Single substitutions in a minibinder against a HIT domain-containing protein

The target is a HIT domain-containing protein from Pseudomonadota, possibly one domain of a longer chain: MTLNEALNDEGSAAPAADLPAGADTPVAEANCPLCATPGGDWVFNCSKFRVIEALDPEYPGFLRLIWNDHVREFSDLSREDRMLCMDAVVLLEQFVLRVFKADKANIATLGNVVPHLHWHVIPRFTDDKHFPAPVWATAKPGISLSPRQQLVLDSKPKWMQVLRAELHKAFPN

The starting design is a minibinder of 67 residues: SPPTLSQLSRIETLRGTYAFLAERYRQRRERGSERGIRDMEQSLERALAAMKAAGDTDADEVAALYD

Here is the predicted structure of the unmutated complex.
Amino acid sequence: MTLNEALNDEGSAAPAADLPAGADTPVAEANCPLCATPGGDWVFNCSKFRVIEALDPEYPGFLRLIWNDHVREFSDLSREDRMLCMDAVVLLEQFVLRVFKADKANIATLGNVVPHLHWHVIPRFTDDKHFPAPVWATAKPGISLSPRQQLVLDSKPKWMQVLRAELHKAFPN
Amino acid sequence: SPPTLSQLSRIETLRGTYAFLAERYRQRRERGSERGIRDMEQSLERALAAMKAAGDTDADEVAALYD
Repeated sequence: MTLNEALNDEGSAAPAADLPAGADTPVAEANCPLCATPGGDWVFNCSKFRVIEALDPEYPGFLRLIWNDHVREFSDLSREDRMLCMDAVVLLEQFVLRVFKADKANIATLGNVVPHLHWHVIPRFTDDKHFPAPVWATAKPGISLSPRQQLVLDSKPKWMQVLRAELHKAFPN
Repeated sequence: SPPTLSQLSRIETLRGTYAFLAERYRQRRERGSERGIRDMEQSLERALAAMKAAGDTDADEVAALYD
């Protein structure tokens, strides 16, 4: 699944309701895939949020921070929880820049199809499939994973150990 | 033979998945909702089986932490 598919995958999980936008019901929340599953390859959990790897084949090391409770918008969180959430997003951003040697991190919430607060943290490289365009743009022709992307893919057990240790230290629960 | 770093990383991932599902199951039961309970129980069974298939020899002990 590509990153475009992961962003649009909010609809590929066939949990999309036929109801109009803004018509949230207990049935819609009851069918939320981010309430029912970890949402990807599990990395870390604390009382408030969890971190997963999205397993996007075009973007190794693509991380998501997923709020554990079903809330729709970032402003639905208390001030304290907003600060905690942003601290965790910053940790993930700094990790992808420092450990993956990414040239940039892209950070977005989105969530049109799965309206359960989650944050995308996407390592970007100048030789990735879309750079400098957004990850949902038309991919560059003939581009395979860059050497740094391949290294992220190949070193996953090592960087996963480091990321988990940093998250546990910063967010002990 | 001792598990590789890759095997240990996979086991930790699967344990985390089990813990997440177990907490969701607990929350659903506390709210008194019967909807989806059987599906959640099946998900826990599959998650435990995945831990065992990955070579987690303590899988049952780990799962028991969330009883």

The binder lays its first helix across the site. At one end, binder L5, S6 and S9 meet the target helix that carries P157 and K158. In the middle, binder E12 and T13 engage target R164, T13 also rests against target strand residues D41 and W42, and binder R10 pairs with D41. Farther along, binder T17, F20 and R24 face a patch made of target C35 to P38, R50 and N68. Every structure and binding outcome described here is computed rather than measured.

The predicted outcome of the first substitution, L21Y, is a large improvement in engagement of the target. The leucine, on helix 1, only grazes target A36, whereas the tyrosine lies against target loop residues T37 and P38. Binder T17 gives up its own contact with P38. The larger ring probably spans a gap that leucine cannot, and aromatic rings generally sit well against proline. This design becomes the baseline.

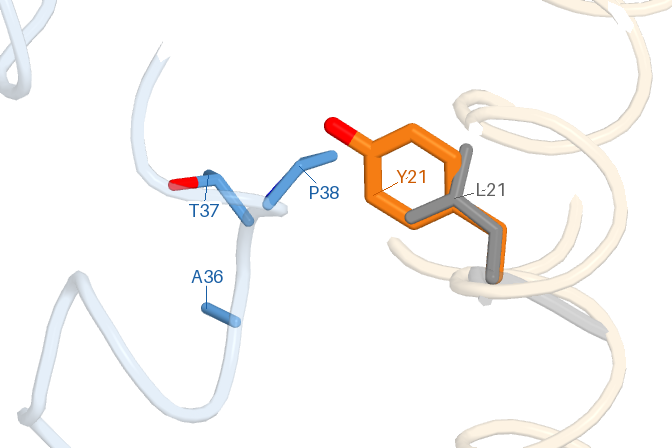
L21Y near target A36, T37 and P38, with the old binder laid onto the new pose, the old side chain in gray, the new one in orange and target residues in blue. Only one of the repeated predictions is pictured each time, with dashes for its possible hydrogen bonds; the description keeps to bonds found in a majority of the models.

Against the baseline, S6V likely loses on binding. Serine and valine both contact target P157 from the start of helix 1, so the contacts do not explain the loss. One possibility is that a branched, nonpolar side chain suits this early helical turn less well. S6 is retained.

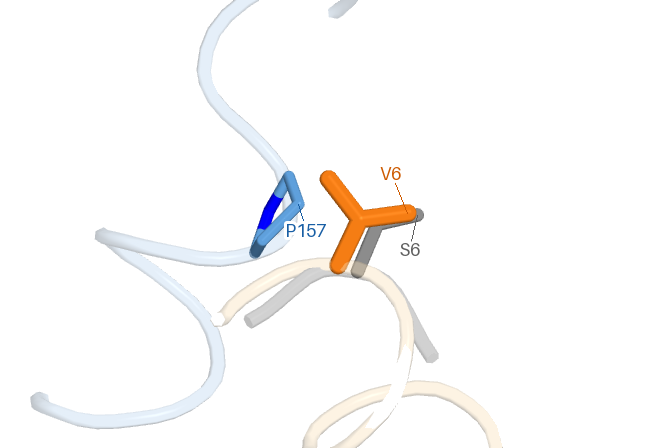
S6V beside target P157.

The next design carries R31Q, and the computed outcome for binding is essentially no change. In the baseline, this helix 1 arginine forms a salt bridge with target E29, while glutamine only brushes target T25. The ion pair seems to add little, as is common for charges exposed to water. The baseline keeps R31.

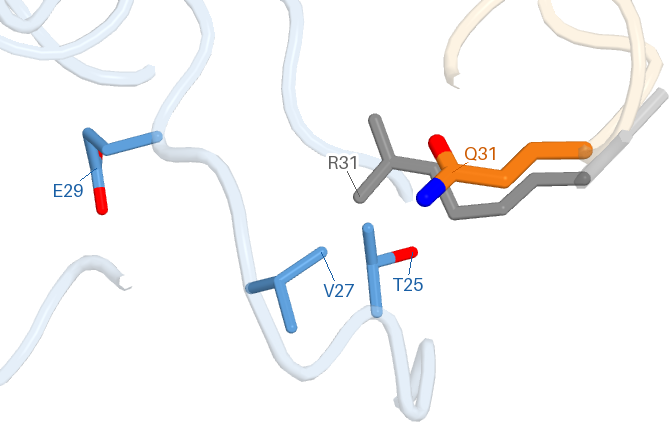
R31Q with target T25, V27 and E29.

R24L, compared with the baseline, is predicted to reduce affinity for the target. Binder R24 donates hydrogen bonds to the backbone of target C35 and N68, although it lies near the like charge of target R50. Leucine replaces these interactions with a nonpolar contact to target A36. The hydrogen bonds appear to be worth more than the new contact and any relief from repulsion, and R24 stays.

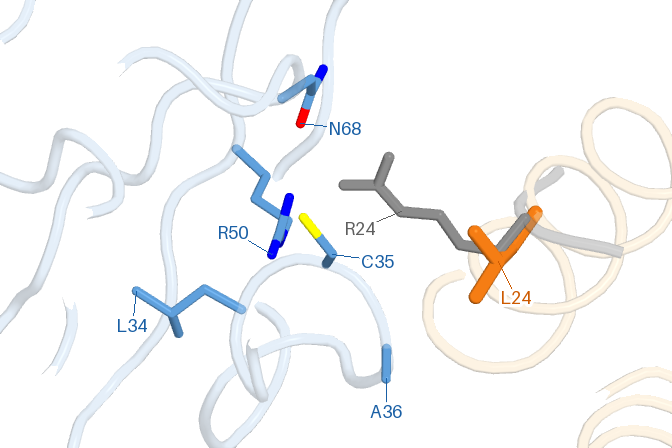
R24L among target L34, C35, A36, R50 and N68.

The modelled outcome of G16W is a large loss of target engagement. The glycine, midway along helix 1, makes only marginal contact with target W42. Tryptophan reaches target W42, V43, F44 and N45, but the binder shifts. Although binder S9 gains a hydrogen bond to target R164, binder L5 and S6 lose their hold on the target helix at P157 and K158. The ring seems to fit only by prying that end of the binder away, and the substitution is dropped.

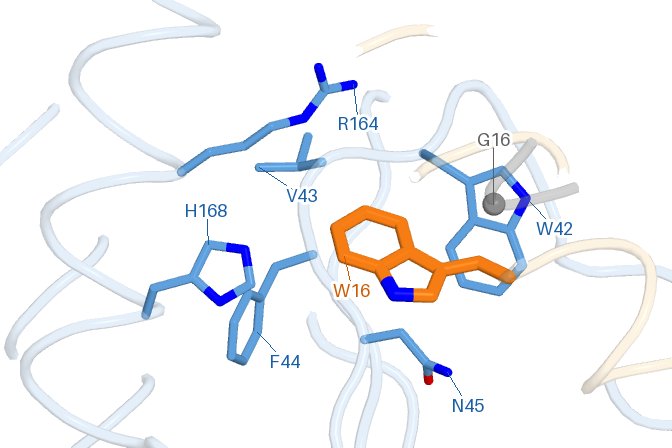
G16W with target W42 to N45, R164 and H168.

R35L likely ties with the baseline on binding. From helix 2, arginine and leucine alike only skim target A30. Binder S9 gains a hydrogen bond to target R164 elsewhere, without evident benefit. Position 35 appears too peripheral for its charge to matter much, and the baseline is unchanged.

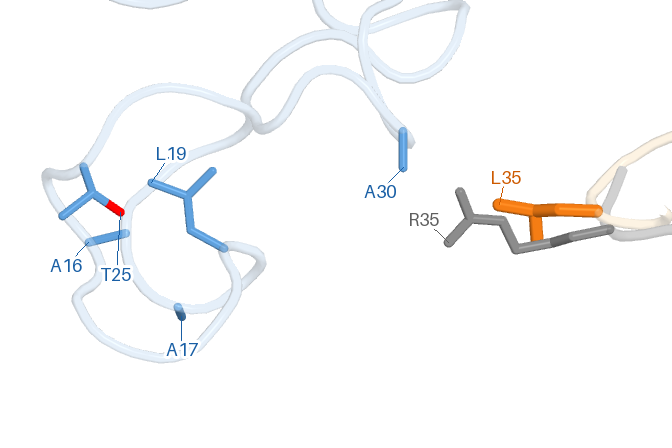
R35L with target A16, A17, L19, T25 and A30.

With the substitution E12W, the predicted outcome for binding is a steep decline. Binder E12 lies along target R164 and forms a salt bridge with it, whereas tryptophan makes only glancing contact with target W42 and R164. An indole can stack against arginine in principle, but here it apparently replaces neither the charge pairing nor the close fit. E12 is retained.

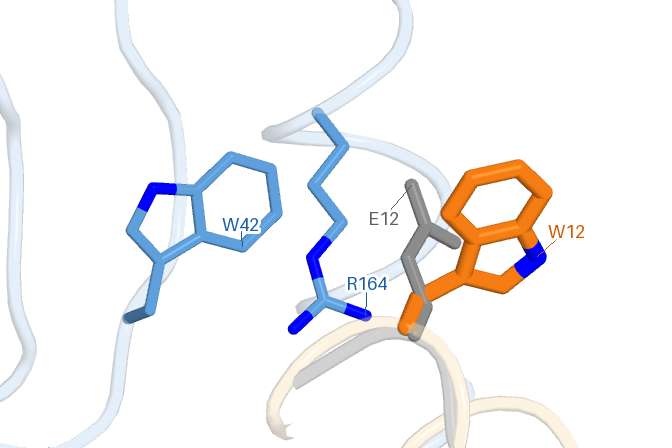
E12W beside target W42 and R164.

Relative to the baseline, G16F is predicted to reduce affinity sharply. The variant cannot be placed reliably on the target, so no new contacts can be read from it. Together with G16W, the result suggests that the helix passes too close to target W42 to admit a ring. The glycine stays.

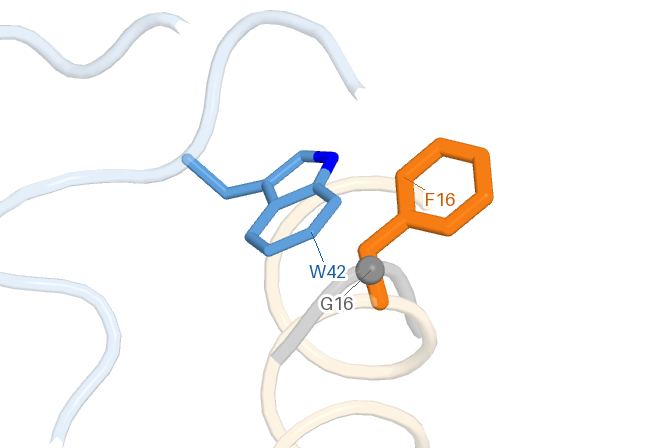
G16F next to target W42.

For engagement of the target, the computed outcome of S9V is an improvement. Valine keeps the serine's contact with target P157 and the hydrogen bond from its own backbone to target R164, and it also reaches target M160. Its methyl groups probably suit the nonpolar surface of proline and methionine better than a hydroxyl does. The same exchange at binder position 6 finds no additional partner, which may account for the difference. S9V joins L21Y in the baseline.

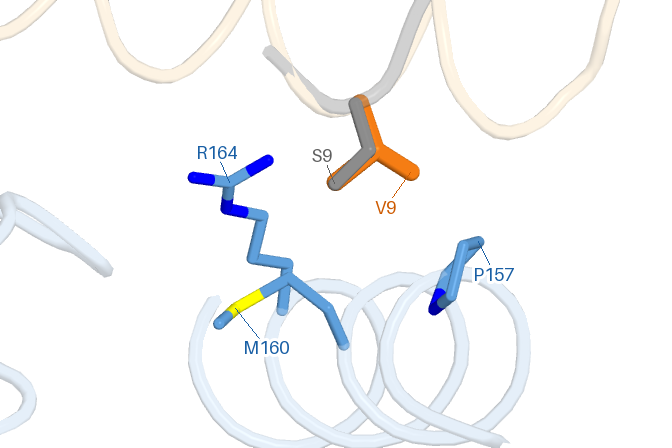
S9V with target P157, M160 and R164.

Against this updated baseline, R35A likely ties on binding. Alanine gives up the arginine's faint contact with target A30 and finds no lasting partner, while binder R31 picks up a salt bridge to target E29. As with leucine, the result suggests that the side chain at position 35 contributes little. The substitution is not carried forward.

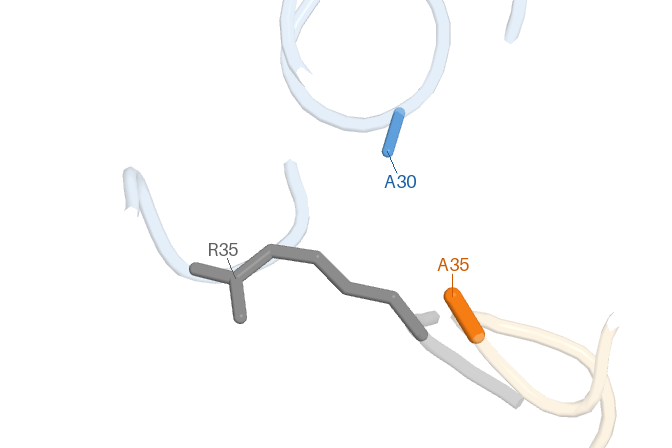
R35A near target A30.

Another design introduces F20W, and the expected outcome for binding is a decline. Both rings sit against target A36, T37, P38 and R50, and binder R24 is no longer close to the like charge of R50. These contacts do not account for the loss, though the bulkier indole may fit the same surface less snugly. F20 remains.

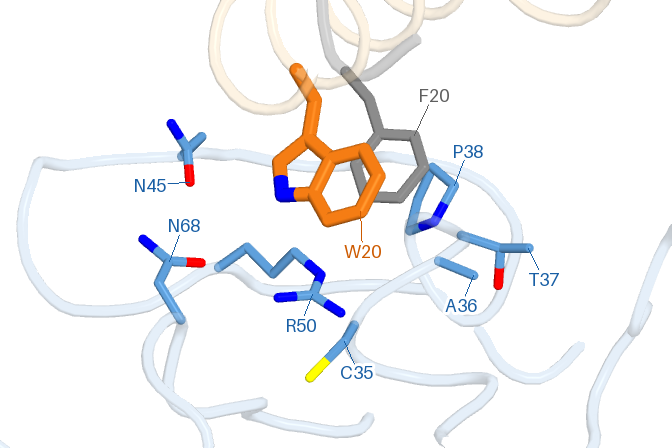
F20W among target C35 to P38, N45, R50 and N68.

R24H is predicted to bind more weakly than the baseline. Like leucine, histidine settles against target A36 and lacks the hydrogen bonds to the backbone of target C35 and N68, and this time the binder also moves on the target. Since a nonpolar and a polar replacement both fall short, the position probably depends on the reach of arginine together with its hydrogen bond donors. R24 is again kept.

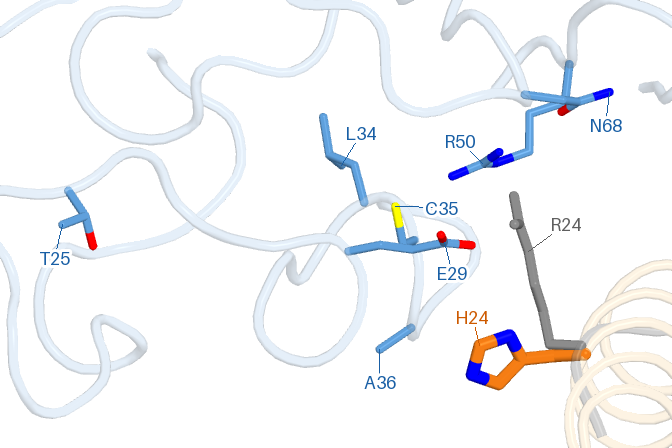
R24H with target T25, E29, L34 to A36, R50 and N68.

The predicted outcome of R28F is improved engagement of the target. The arginine, late in helix 1, has no persistent partner, whereas phenylalanine lies across target loop residues A28, E29 and A30. Binder M40 on helix 2 also comes to rest on target A36, although binder Y21 loses contact with target T37. The small alanines plausibly leave an open surface that a flat ring can cover. R28F enters the baseline alongside L21Y and S9V.

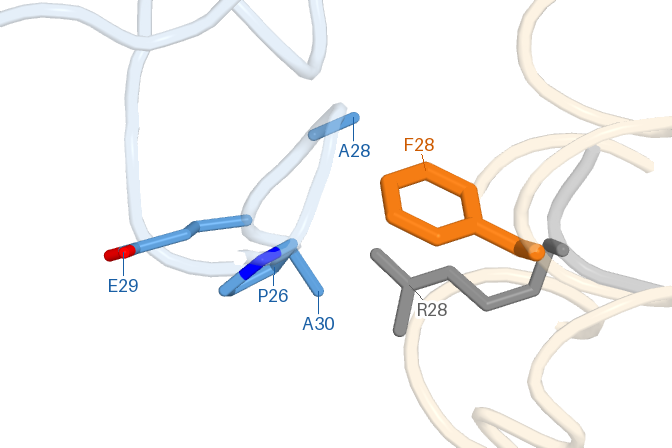
R28F with target P26, A28, E29 and A30.

G16D likely loses heavily to the baseline on binding. Where glycine sits lightly against target W42, the aspartate variant yields no dependable binding arrangement. Aspartate is much smaller than the rings tried here, so even modest bulk may be too much, and burying its charge could add to the cost. G16 is retained.

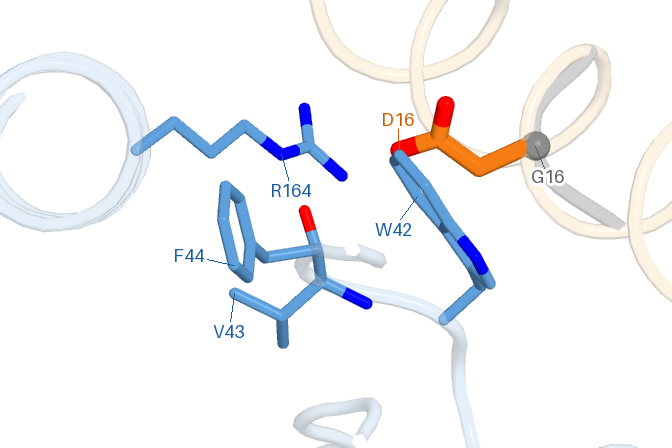
G16D, with the variant laid onto the earlier design's pose, near target W42, V43, F44 and R164.

The binder next receives F28I, and the modelled outcome for binding is a decline. Isoleucine contacts target T25 in place of target A28, E29 and A30, and the binder is repositioned. Binder R24 loses its hydrogen bond to the backbone of target N68, and binder M40 leaves target A36. Hydrophobicity alone thus seems insufficient, and the ring's shape may help hold neighbouring contacts in place. F28 stays.

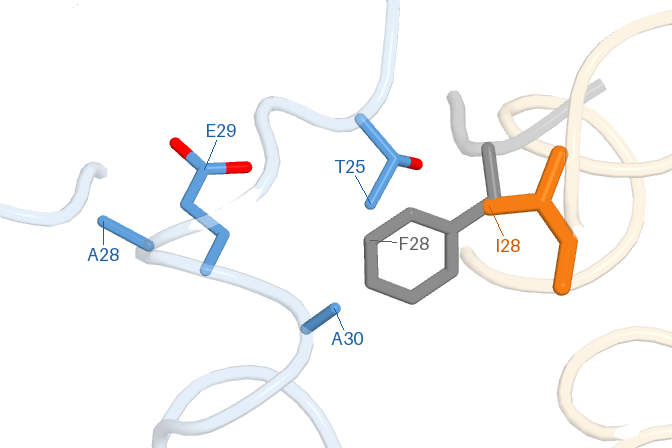
F28I with target T25, A28, E29 and A30.

E12T, compared with the baseline, is predicted to reduce affinity greatly. Threonine touches target H168 but gives up both the salt bridge and the close contact with target R164. A new contact between binder Q27 and target V27 does not compensate. A small neutral side chain fares poorly here, as the large one does, which points to the lost pairing with R164 as the likely common cause. E12 is kept.

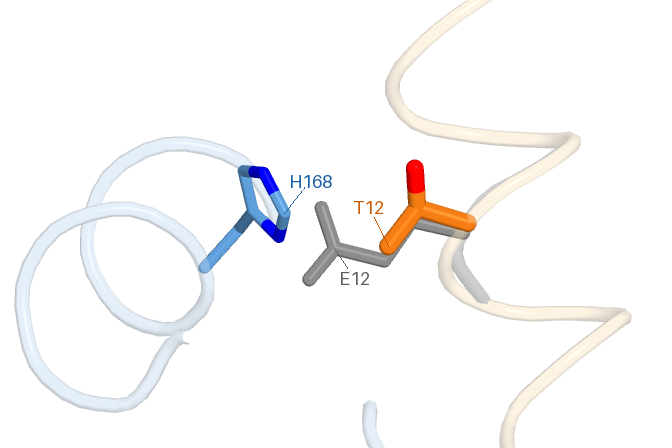
E12T beside target H168, with the old binder laid onto the new pose.

The best design overall carries S9V, L21Y and R28F, has a confidently modelled interface and is predicted to bind far better than the start: SPPTLSQLVRIETLRGTYAFYAERYRQFRERGSERGIRDMEQSLERALAAMKAAGDTDADEVAALYD

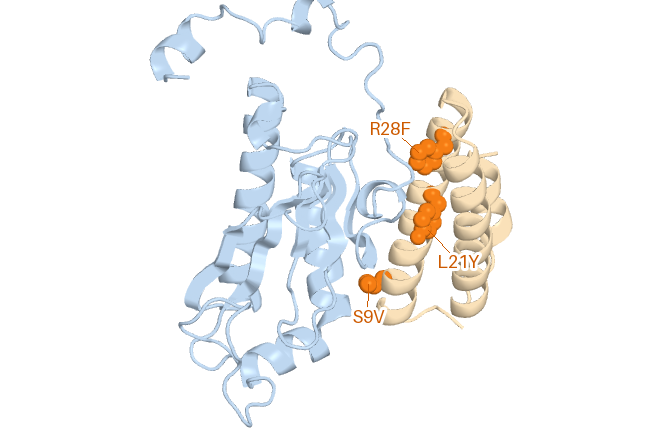
The whole final complex, with the target in pale blue, the binder in pale orange and the side chains that differ from the start as orange spheres.

For this target, the predictions favor a binder whose first helix runs from the target helix at P157 to the loop around target A28. At the near end they favor a small nonpolar side chain, V9, against target P157 and M160, with serine preferred over valine at binder position 6. In the middle they favor a glutamate at position 12 to pair with target R164, and a glycine at position 16, opposite target W42. Toward the far end they favor the aromatic F20 and Y21 around target P38, an arginine at position 24 to reach the backbone of target C35 and N68, and a phenylalanine at position 28 over target A28 to A30. Binder L5, T13 and M40 also make contacts, but no substitution tests their contribution.

Binder positions 31 and 35 touch the target in the final model, yet the replacements tried on earlier baselines leave predicted binding about the same. The changes most strongly disfavored are adding a side chain at position 16 and removing the carboxylate at position 12. The predictions also weigh against shortening R24, enlarging F20 and exchanging the ring of F28 for a branched aliphatic side chain.